Side-chain swaps in a nanobody designed against a tRNA-binding protein

This site on a tRNA-binding protein asks a binder to cover scattered nonpolar side chains while satisfying the charged groups and exposed backbone between them. Any polar group that loses its water on binding needs a replacement partner. All structures and binding effects described here are computed rather than measured, and they could be mistaken.

Target sequence: MLSWEDFKKVEMRVGTVLRASAFSEARSPAYKIEIDMGELGILKTSAQITELYNTDDLVGKQVIAVVNFPKKQIANFMSECLILGVLGDDKGVTLLTADKPVKNGSLIG

Starting nanobody: DVQLVESGGGLVQAGGSLRLSCAASGFTFRSSNMYWGRQAPGKGREWVSGIQDYSGSKAYASSVKGRFTISRDNAKNTLYLQMNNLKPEDTALYYCVKIDLKGPGTTPTGGPNSYWGQGTQVTVSS

Predicted complex (target, then binder):
């Protein structure tokens, strides 16, 4: 049974993608992504979103990410957040975004 | 025509300070998200700091947080970077950058999503 306290443990925020590039060290096709998360800083992550998005398409896009996982070292890359996407679609992962432009670092509830 | 002209670079000893300026024209400056990037010799470009248009929200790379301060003067169409306690690893060509925000339903236009100036050199000696 999910509680309100459980839901609040997952800290999700909006950020703006500044750069995406190929992540050649990854075992599956993925991009390295840098995100402006406002007061939380400029965070790095990777995402397996190469089926529906080119790297240029991602620059300037606002995304939603979980920001309170422990940092994870992947080869020479330190992952600092997890971008949210729609799973289970045969076309690939579709990203979530805010319907209108918002302040970077804004909380999701 | 987007134009971004950086200035204020130079040679400085470690521990010193510099203030970079970026004169912007050809777009509505006050409504734009503005960033500083840098590129050290033989390295890729890296992000340094950003400031969001209407919120004034500031972001810093972990390597510069607490030492660098981004600011903007919308009346003068000017972006600034105050750099304190400079280190040799801050040596780089510093770029003023405009990033176009993409919203939901935005049709791809084929234009660039980021615009970079020519850069201003910062050299920090030990």
């Amino acid at each position: 049974m999910l509680s309100w306290e459980d839901f609040k443990k997952v800290e999700m925020r909006v950020g703006t993608v500044l750069r995406a590039s190929a992540f050649s060290e990854a075992r599956s096709p993925a991009y390295k992504i840098e995100i402006d998360m406002g007061e939380l800083g400029i965070l790095k992550t990777s995402a397996q979103i190469t089926e529906l998005y080119n790297t240029d398409d991602l620059v300037g896009k606002q995304v939603i990410a979980v920001v309170n996982f422990p940092k994870k070292q992947i080869a020479n890359f330190m992952s600092e957040c997890l971008i949210l996407g729609v799973l289970g679609d045969d076309k690939g992962v579709t990203l979530l975004t805010a319907d209108k432009p918002v302040k970077n670092g804004s909380l999701i509830g | 025509d987007v134009q971004l002209v950086e200035s204020g670079g130079g040679l400085v000893q470690a521990g010193g300070s510099l203030r970079l300026s970026c004169a912007a024209s050809g777009f509505t400056f006050r409504s734009s998200n503005m960033y500083w990037g840098r590129q050290a010799p033989g390295k890729g470009r890296e992000w340094v700091s950003g400031i969001q248009d209407y919120s004034g929200s500031k972001a810093y790379a972990s390597s510069v947080k607490g030492r660098f301060t981004i600011s903007r003067d919308n009346a003068k169409n000017t972006l600034y970077l105050q750099m304190n306690n400079l280190k040799p690893e801050d040596t780089a060509l510093y770029y003023c950058v405009k990033i176009d925000l993409k919203g939901p339903g935005t049709t791809p236009t084929g234009g660039p999503n980021s615009y970079w100036g020519q850069g201003t050199q910062v050299t920090v000696s030990s």

Numbering runs sequentially along each chain, with no antibody scheme. At the start, binder Tyr35 (CDR1) and Trp47 (framework) cover the target strands around Leu18. CDR2 meets the target loop at Val102 to Asn104, and CDR3 lies across target Val59, Gly60 and Pro101. Each step is made from, and compared with, the best design so far, called the parent sequence. Swaps always refer to the binder.

1. The prediction is that Q52Y with S55E greatly weakens binding. Binder Gln52 originally hydrogen-bonds to the backbone of target Val102 and Asn104, while binder Ser55 rests against target Lys103. A glutamate near that lysine looks attractive, but the variant cannot be placed reliably on the target, and the two effects cannot be separated. Both swaps are dropped.

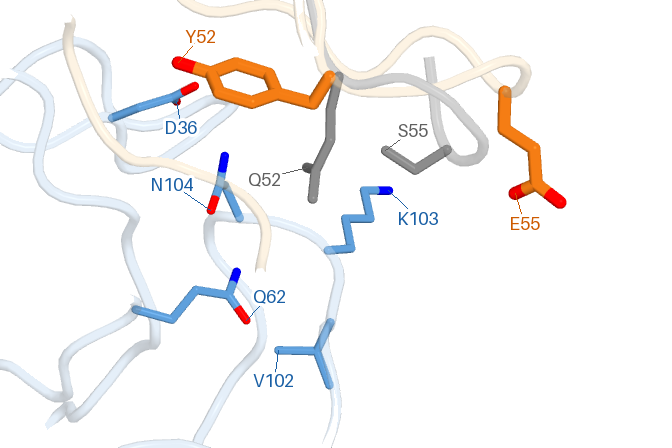
Q52Y and S55E are laid onto the parent's pose near target Val102, Lys103 and Asn104, with old side chains gray, new ones orange and target residues blue. Only one of the repeated predictions is pictured each time, with dashes for its possible hydrogen bonds; some don't hold up in repeat predictions, and the text doesn't count them.

2. A59Y with K102R has a strongly unfavorable predicted effect on binding. The small binder Ala59 lies against target Gly38, and binder Lys102 hydrogen-bonds to the backbone of target Asp57 and Gly60. No dependable complex emerges. A tyrosine ring may not fit where a methyl group sat, although the arginine could also contribute.

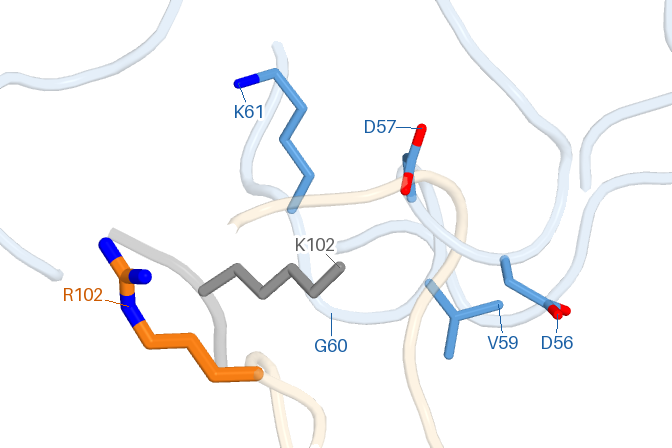
K102R is laid onto the parent's pose beside target Asp56, Asp57 and Gly60.

3. After Y54G and G111E, the binder is predicted to bind tighter. Neither position holds a steady target contact before or after. Elsewhere, binder Leu101 gains packing against target Thr16, and binder Asn113 loses a hydrogen bond to the backbone of target Asp56. These shifts do not clearly explain the gain. Both swaps enter the parent sequence.

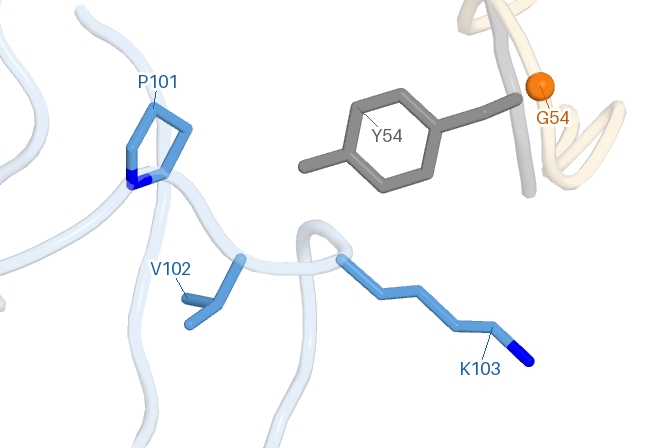
Y54G is shown with target Pro101, Val102 and Lys103.

4. With Y35K, predicted binding goes down sharply. Binder Tyr35 lies against target Leu18 and Asp36 and hydrogen-bonds to the aspartate. Lysine could in principle pair with that acid, yet the variant has no reliable binding position. A flexible cation is probably a poor substitute for a ring that both covers the leucine and holds a hydroxyl in place.

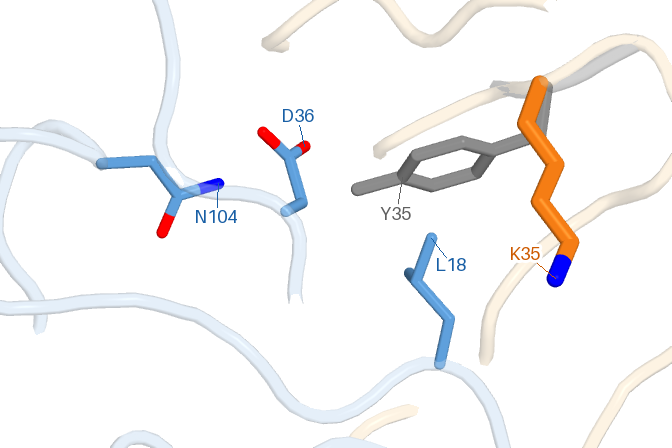
Y35K is laid onto the parent's pose near target Leu18 and Asp36.

5. The expectation is that F29I, K102R and P108D together greatly weaken binding. In the parent sequence, Lys102 bonds to the backbone of target Asp56, Asp57 and Gly60. Binder Pro108 grazes target Asp57, and binder Phe29 has no lasting contact. The variant's placement is uncertain. K102R recurs from step 2 but is again accompanied, this time by an aspartate that might repel target Asp57.

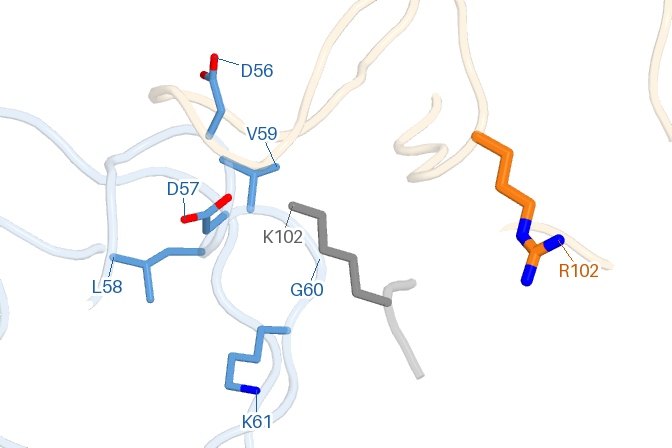
K102R is laid onto the parent's pose along target Asp56 to Lys61.

6. D53A, K58I and G103I have a favorable predicted effect on binding. Binder position 53 still makes no steady contact, position 58 still brushes target Gly38 and Glu39, and the new Ile103 just reaches target Pro101. Binder Ser57 gains a hydrogen bond to the backbone of target Asn104, and binder Ala59 meets target Gly41, while CDR3 gives up a bond to target Asp57 and packing against target Asp99. CDR2 may be seated better, but no single swap can take the credit. All three are kept.

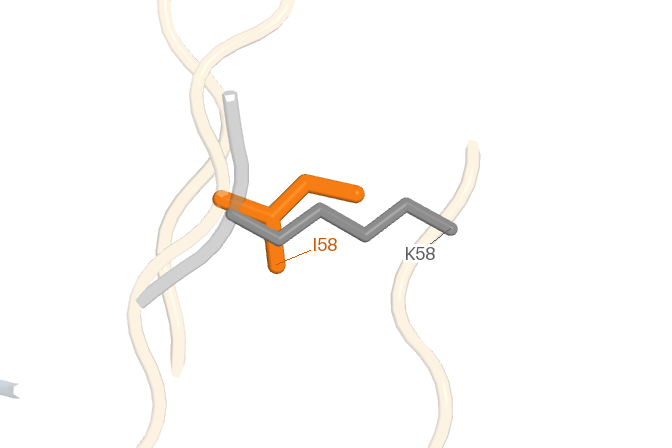
K58I is shown, with no target residue near enough to draw.

7. After S114I, the binder is expected to bind tighter. Serine and isoleucine alike only skim target Val59. Binder Ile103 now packs against target Pro101, while binder Lys102 and Asn113 lose packing against target Asp57 and Val59, respectively. The benefit may be indirect, through the shape of CDR3. Ile114 joins the parent sequence.

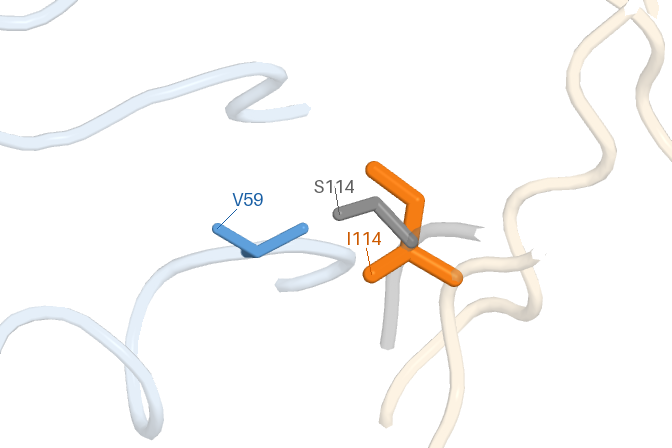
S114I is shown beside target Val59.

8. With Y35W, S57D and A59K, predicted binding falls steeply, and no trustworthy complex is found. Tryptophan lacks the hydroxyl that binder Tyr35 offers target Asp36. The other swaps put charges where the small binder Ser57 meets target Lys103 and Asn104, and where binder Ala59 meets target Gly38 and Gly41. Any of the three could be responsible.

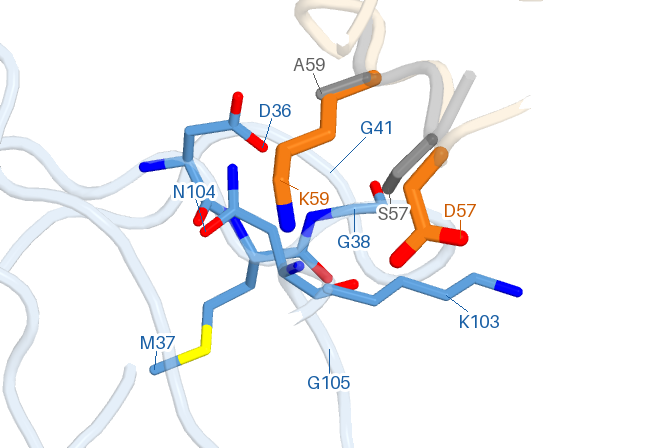
A59K and S57D are laid onto the parent's pose near target Gly38, Gly41, Lys103 and Asn104.

9. The prediction is that S57A, A59S and L101A leave binding about unchanged. Binder Ala57 stays against target Lys103 but loses the bond to target Asn104, while binder Ser59 gains a hydrogen bond to target Asp36. Binder Ala101 gives up the leucine's packing against target Thr16, Gln62 and Pro101. Elsewhere, binder Ile99 and Ile114 settle onto target Leu18 and Val59, and binder Tyr60 loses its backbone bond to target Ile42. Gains and losses may cancel, and the parent sequence stands.

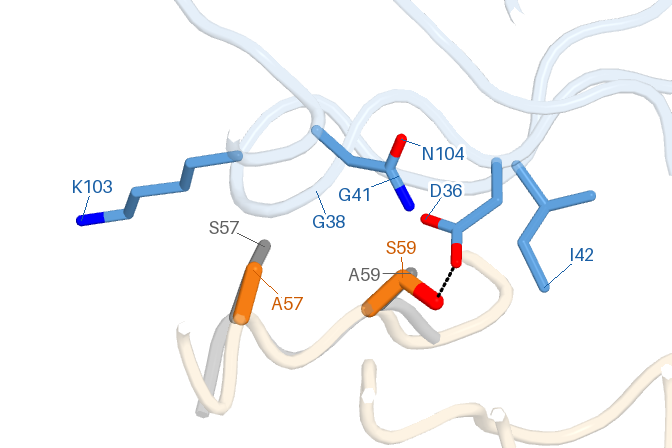
A59S and S57A are shown with target Asp36, Gly38, Lys103 and Asn104.

10. S57L has an unfavorable predicted effect on binding. The leucine lies against target Gly38 and Glu39, abandoning the serine's contacts with target Lys103 and Asn104. Binder Gln52 also loses its bond to target Val102 and its packing against target Lys103. Since alanine is tolerated within step 9, bulk that disturbs Gln52 seems a likelier cause than the missing hydroxyl.

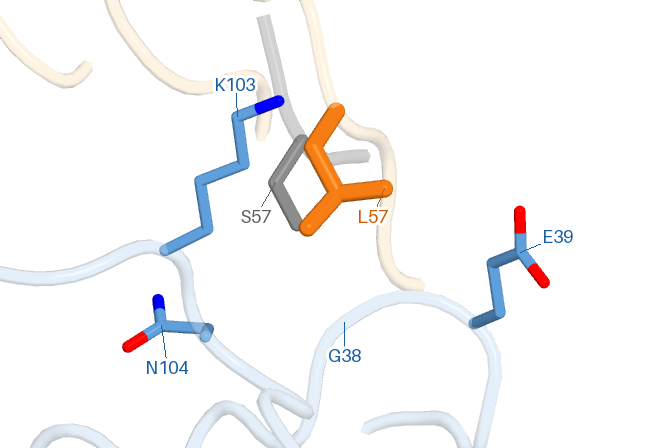
S57L is shown with target Gly38, Glu39, Lys103 and Asn104.

11. After I99H and L101K, the binder is predicted to bind much more loosely. Binder Ile99 lightly touches target Leu18, Val59 and Gly60, and binder Leu101 sits among target Thr16, Gln62 and Pro101. The variant finds no convincing position, perhaps because polar or charged groups are costly to bury on this partly nonpolar surface.

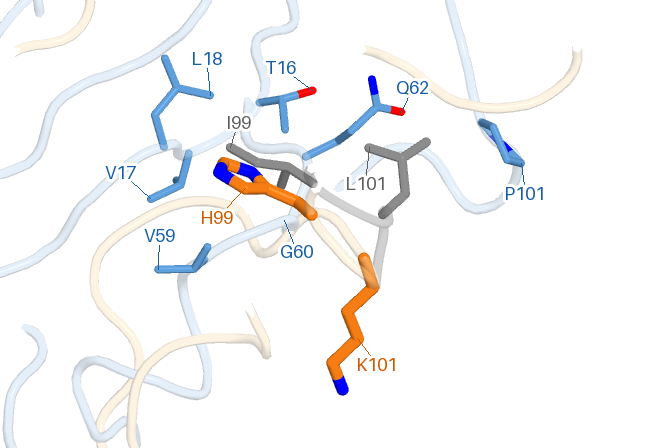
I99H and L101K are laid onto the parent's pose near target Thr16, Leu18, Val59 and Pro101.

12. With Y35S and Q52E, computed binding goes far down, leaving no reliable pose. Serine removes the ring that covers target Leu18. Glutamate keeps the shape of binder Gln52 but cannot donate hydrogen bonds to the target's backbone carbonyls. Either loss might be enough.

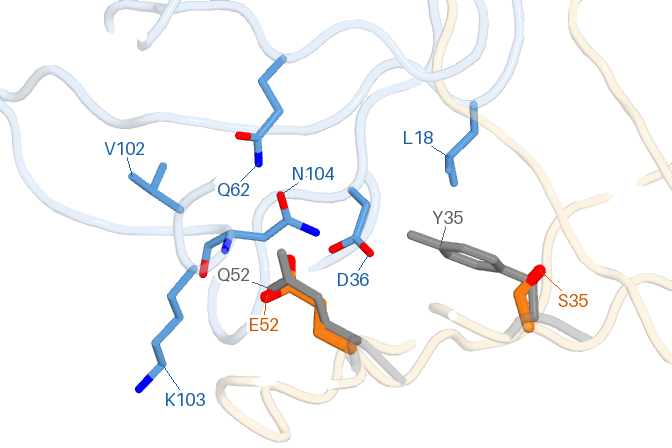
Y35S and Q52E are laid onto the parent's pose near target Leu18, Asp36, Val102 and Asn104.

13. The expectation is that S55T, S57Y and P104T greatly weaken binding. Binder Thr55 and Tyr57 still lean on target Lys103, but position 57 loses its bond to target Asn104. Binder position 104 trades slight contact with target Thr97 and Ala98 for slight contact with target Lys61. These modest changes do not account for so large a loss, though bulk at 57 or a CDR3 loosened by losing a proline could contribute.

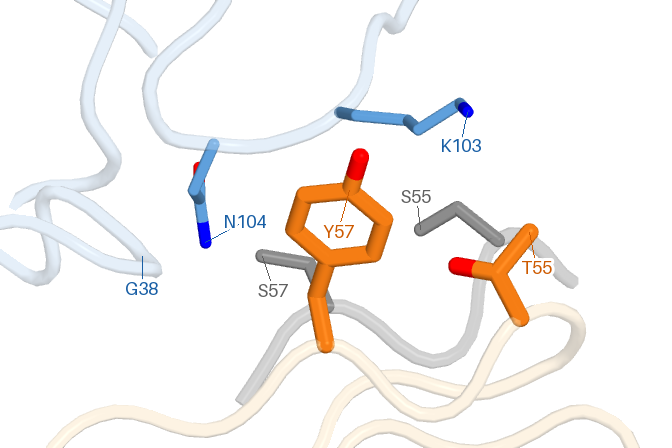
S55T and S57Y are shown with target Gly38, Lys103 and Asn104.

14. Q52Y alone has a strongly unfavorable predicted effect on binding. The tyrosine bonds to the backbone of target Val102 and packs against that residue and target Lys103, but it no longer engages target Asn104. Binder Ser55 also leaves target Lys103. The glutamine amide apparently bridges this loop in a way the larger ring cannot, which could by itself explain step 1.

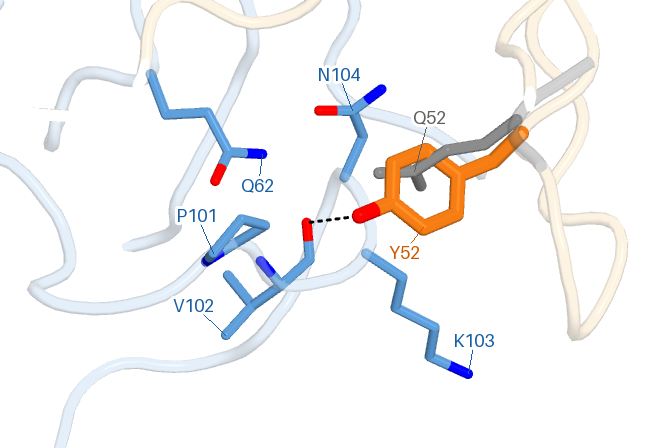
Q52Y is shown with target Gln62 and Pro101 to Asn104.

15. After S32A, I58K and T106K, the binder is expected to bind about as before. Binder positions 32 and 106 have no steady partner, and position 58 grazes target Gly38 and Glu39 with either side chain. Binder Lys102 regains packing against target Asp57, and binder Ser57 loses its bond to target Asn104. Restoring Lys58 without evident cost suggests that K58I is not the main source of the gain in step 6. The parent sequence is retained.

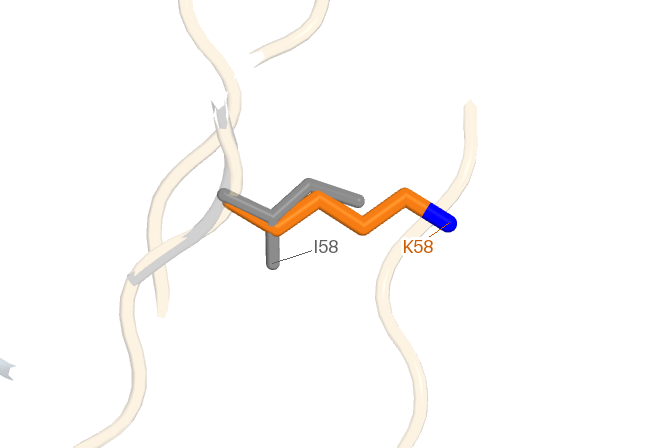
I58K is shown, with no target residue within drawing distance.

16. With Y35R, S57N and I103W, predicted binding drops heavily, and the binder cannot be placed with confidence. Arginine replaces the ring over target Leu18 and Asp36, while larger side chains arrive beside target Asn104 and Pro101. The result echoes Y35K, although the other swaps may share the blame.

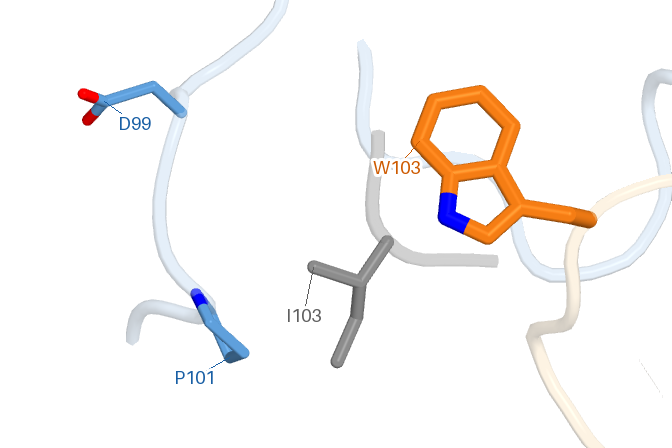
I103W is laid onto the parent's pose near target Asp99 and Pro101.

17. The prediction is that A59Q with N113L greatly weakens binding. Glutamine may crowd the close approach of binder Ala59 to target Gly38 and Gly41. A leucine side chain cannot hydrogen-bond, so the link from binder Asn113 to the backbone of target Val59 is probably lost. No dependable complex is available to distinguish these causes.

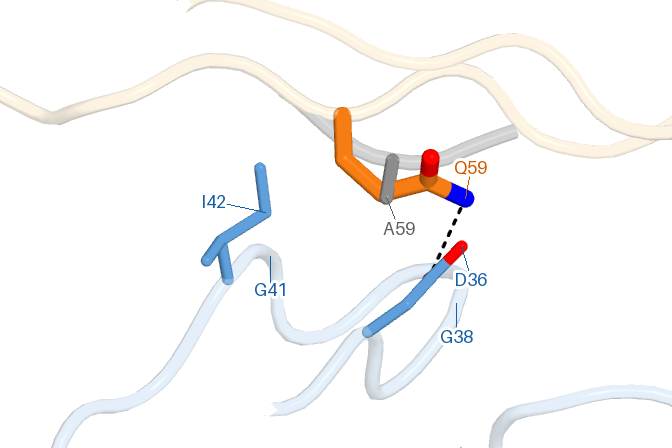
A59Q is shown with target Asp36, Gly38, Gly41 and Ile42.

18. Q52S with L101V has an unfavorable predicted effect on binding. Binder Ser52 makes no steady contact, presumably being too short, and binder Val101 keeps only target Gln62 among the leucine's partners. Binder Ser55 also leaves target Lys103. A new backbone bond from binder Gly56 to that lysine, and packing of binder Ile99 against target Leu18, may soften the loss.

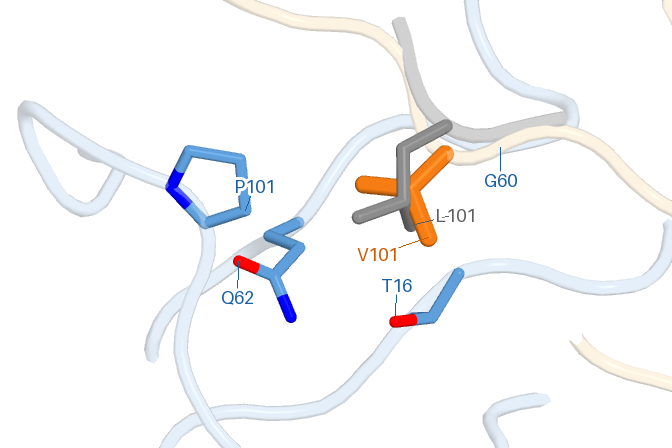
L101V is shown with target Thr16, Gly60, Gln62 and Pro101.

19. After S57L, D100H and K102Y, the binder is predicted to bind far more loosely. As in step 10, binder position 57 loses its bond to target Asn104, and binder Gln52 loses hold of target Val102 and Lys103. Binder His100 makes only glancing contact. Binder Tyr102 keeps the backbone pairing with target Gly60 but loses the lysine's bond to target Asp56. New hydrogen bonds from binder Trp47 and Asn113 to target Glu34 and Asp56 evidently do not compensate. The loss exceeds that of S57L alone, suggesting an added cost from the CDR3 swaps.

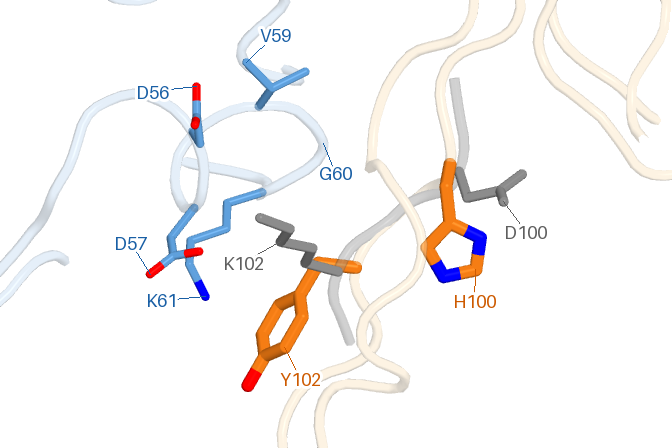
D100H and K102Y are shown with target Asp56, Val59, Gly60 and Lys61.

The best design is the parent sequence reached in step 7, carrying D53A, Y54G, K58I, G103I, G111E and S114I. It is predicted to bind far better than the starting nanobody, and its interface is modelled with confidence.

Final sequence: DVQLVESGGGLVQAGGSLRLSCAASGFTFRSSNMYWGRQAPGKGREWVSGIQAGSGSIAYASSVKGRFTISRDNAKNTLYLQMNNLKPEDTALYYCVKIDLKIPGTTPTGEPNIYWGQGTQVTVSS

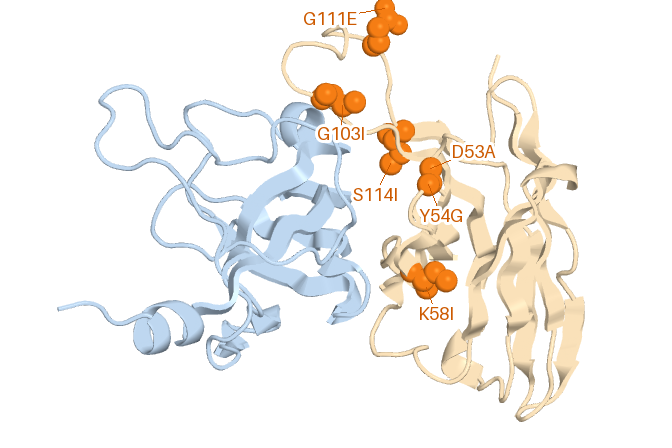
The final complex is shown with the target pale blue, the binder pale orange and side chains that differ from the start as orange spheres.

The predictions favor keeping the central contacts and varying their surroundings, since every retained swap falls at a position that had little or no target contact. The clearest preferences are binder Tyr35, whose ring covers target Leu18 while it bonds to target Asp36, and binder Gln52, whose neutral amide bridges the backbone of target Val102 and Asn104. Binder positions 57 and 59 suit small residues such as serine or alanine. Framework Arg45, Trp47 and Tyr60 of the binder also hold the target, though no swap tests them.

In CDR3, the favored design has nonpolar Leu101 and Ile103 against target Pro101, with binder Lys102 and Asn113 bonding to target backbone between Asp56 and Gly60. The evidence for these comes from combined swaps, one of which tolerates alanine at 101, whereas isoleucine at 114 helps on its own. The predictions argue against lysine at 35, tyrosine at 52 and leucine at 57. Less directly, they disfavor other replacements at 35 and 52, bulk at 57 or 59, replacing Lys102, and polar or charged groups at 99 and 101. A nearby opposite charge on the target is not, by itself, a reason to add a charge to the binder.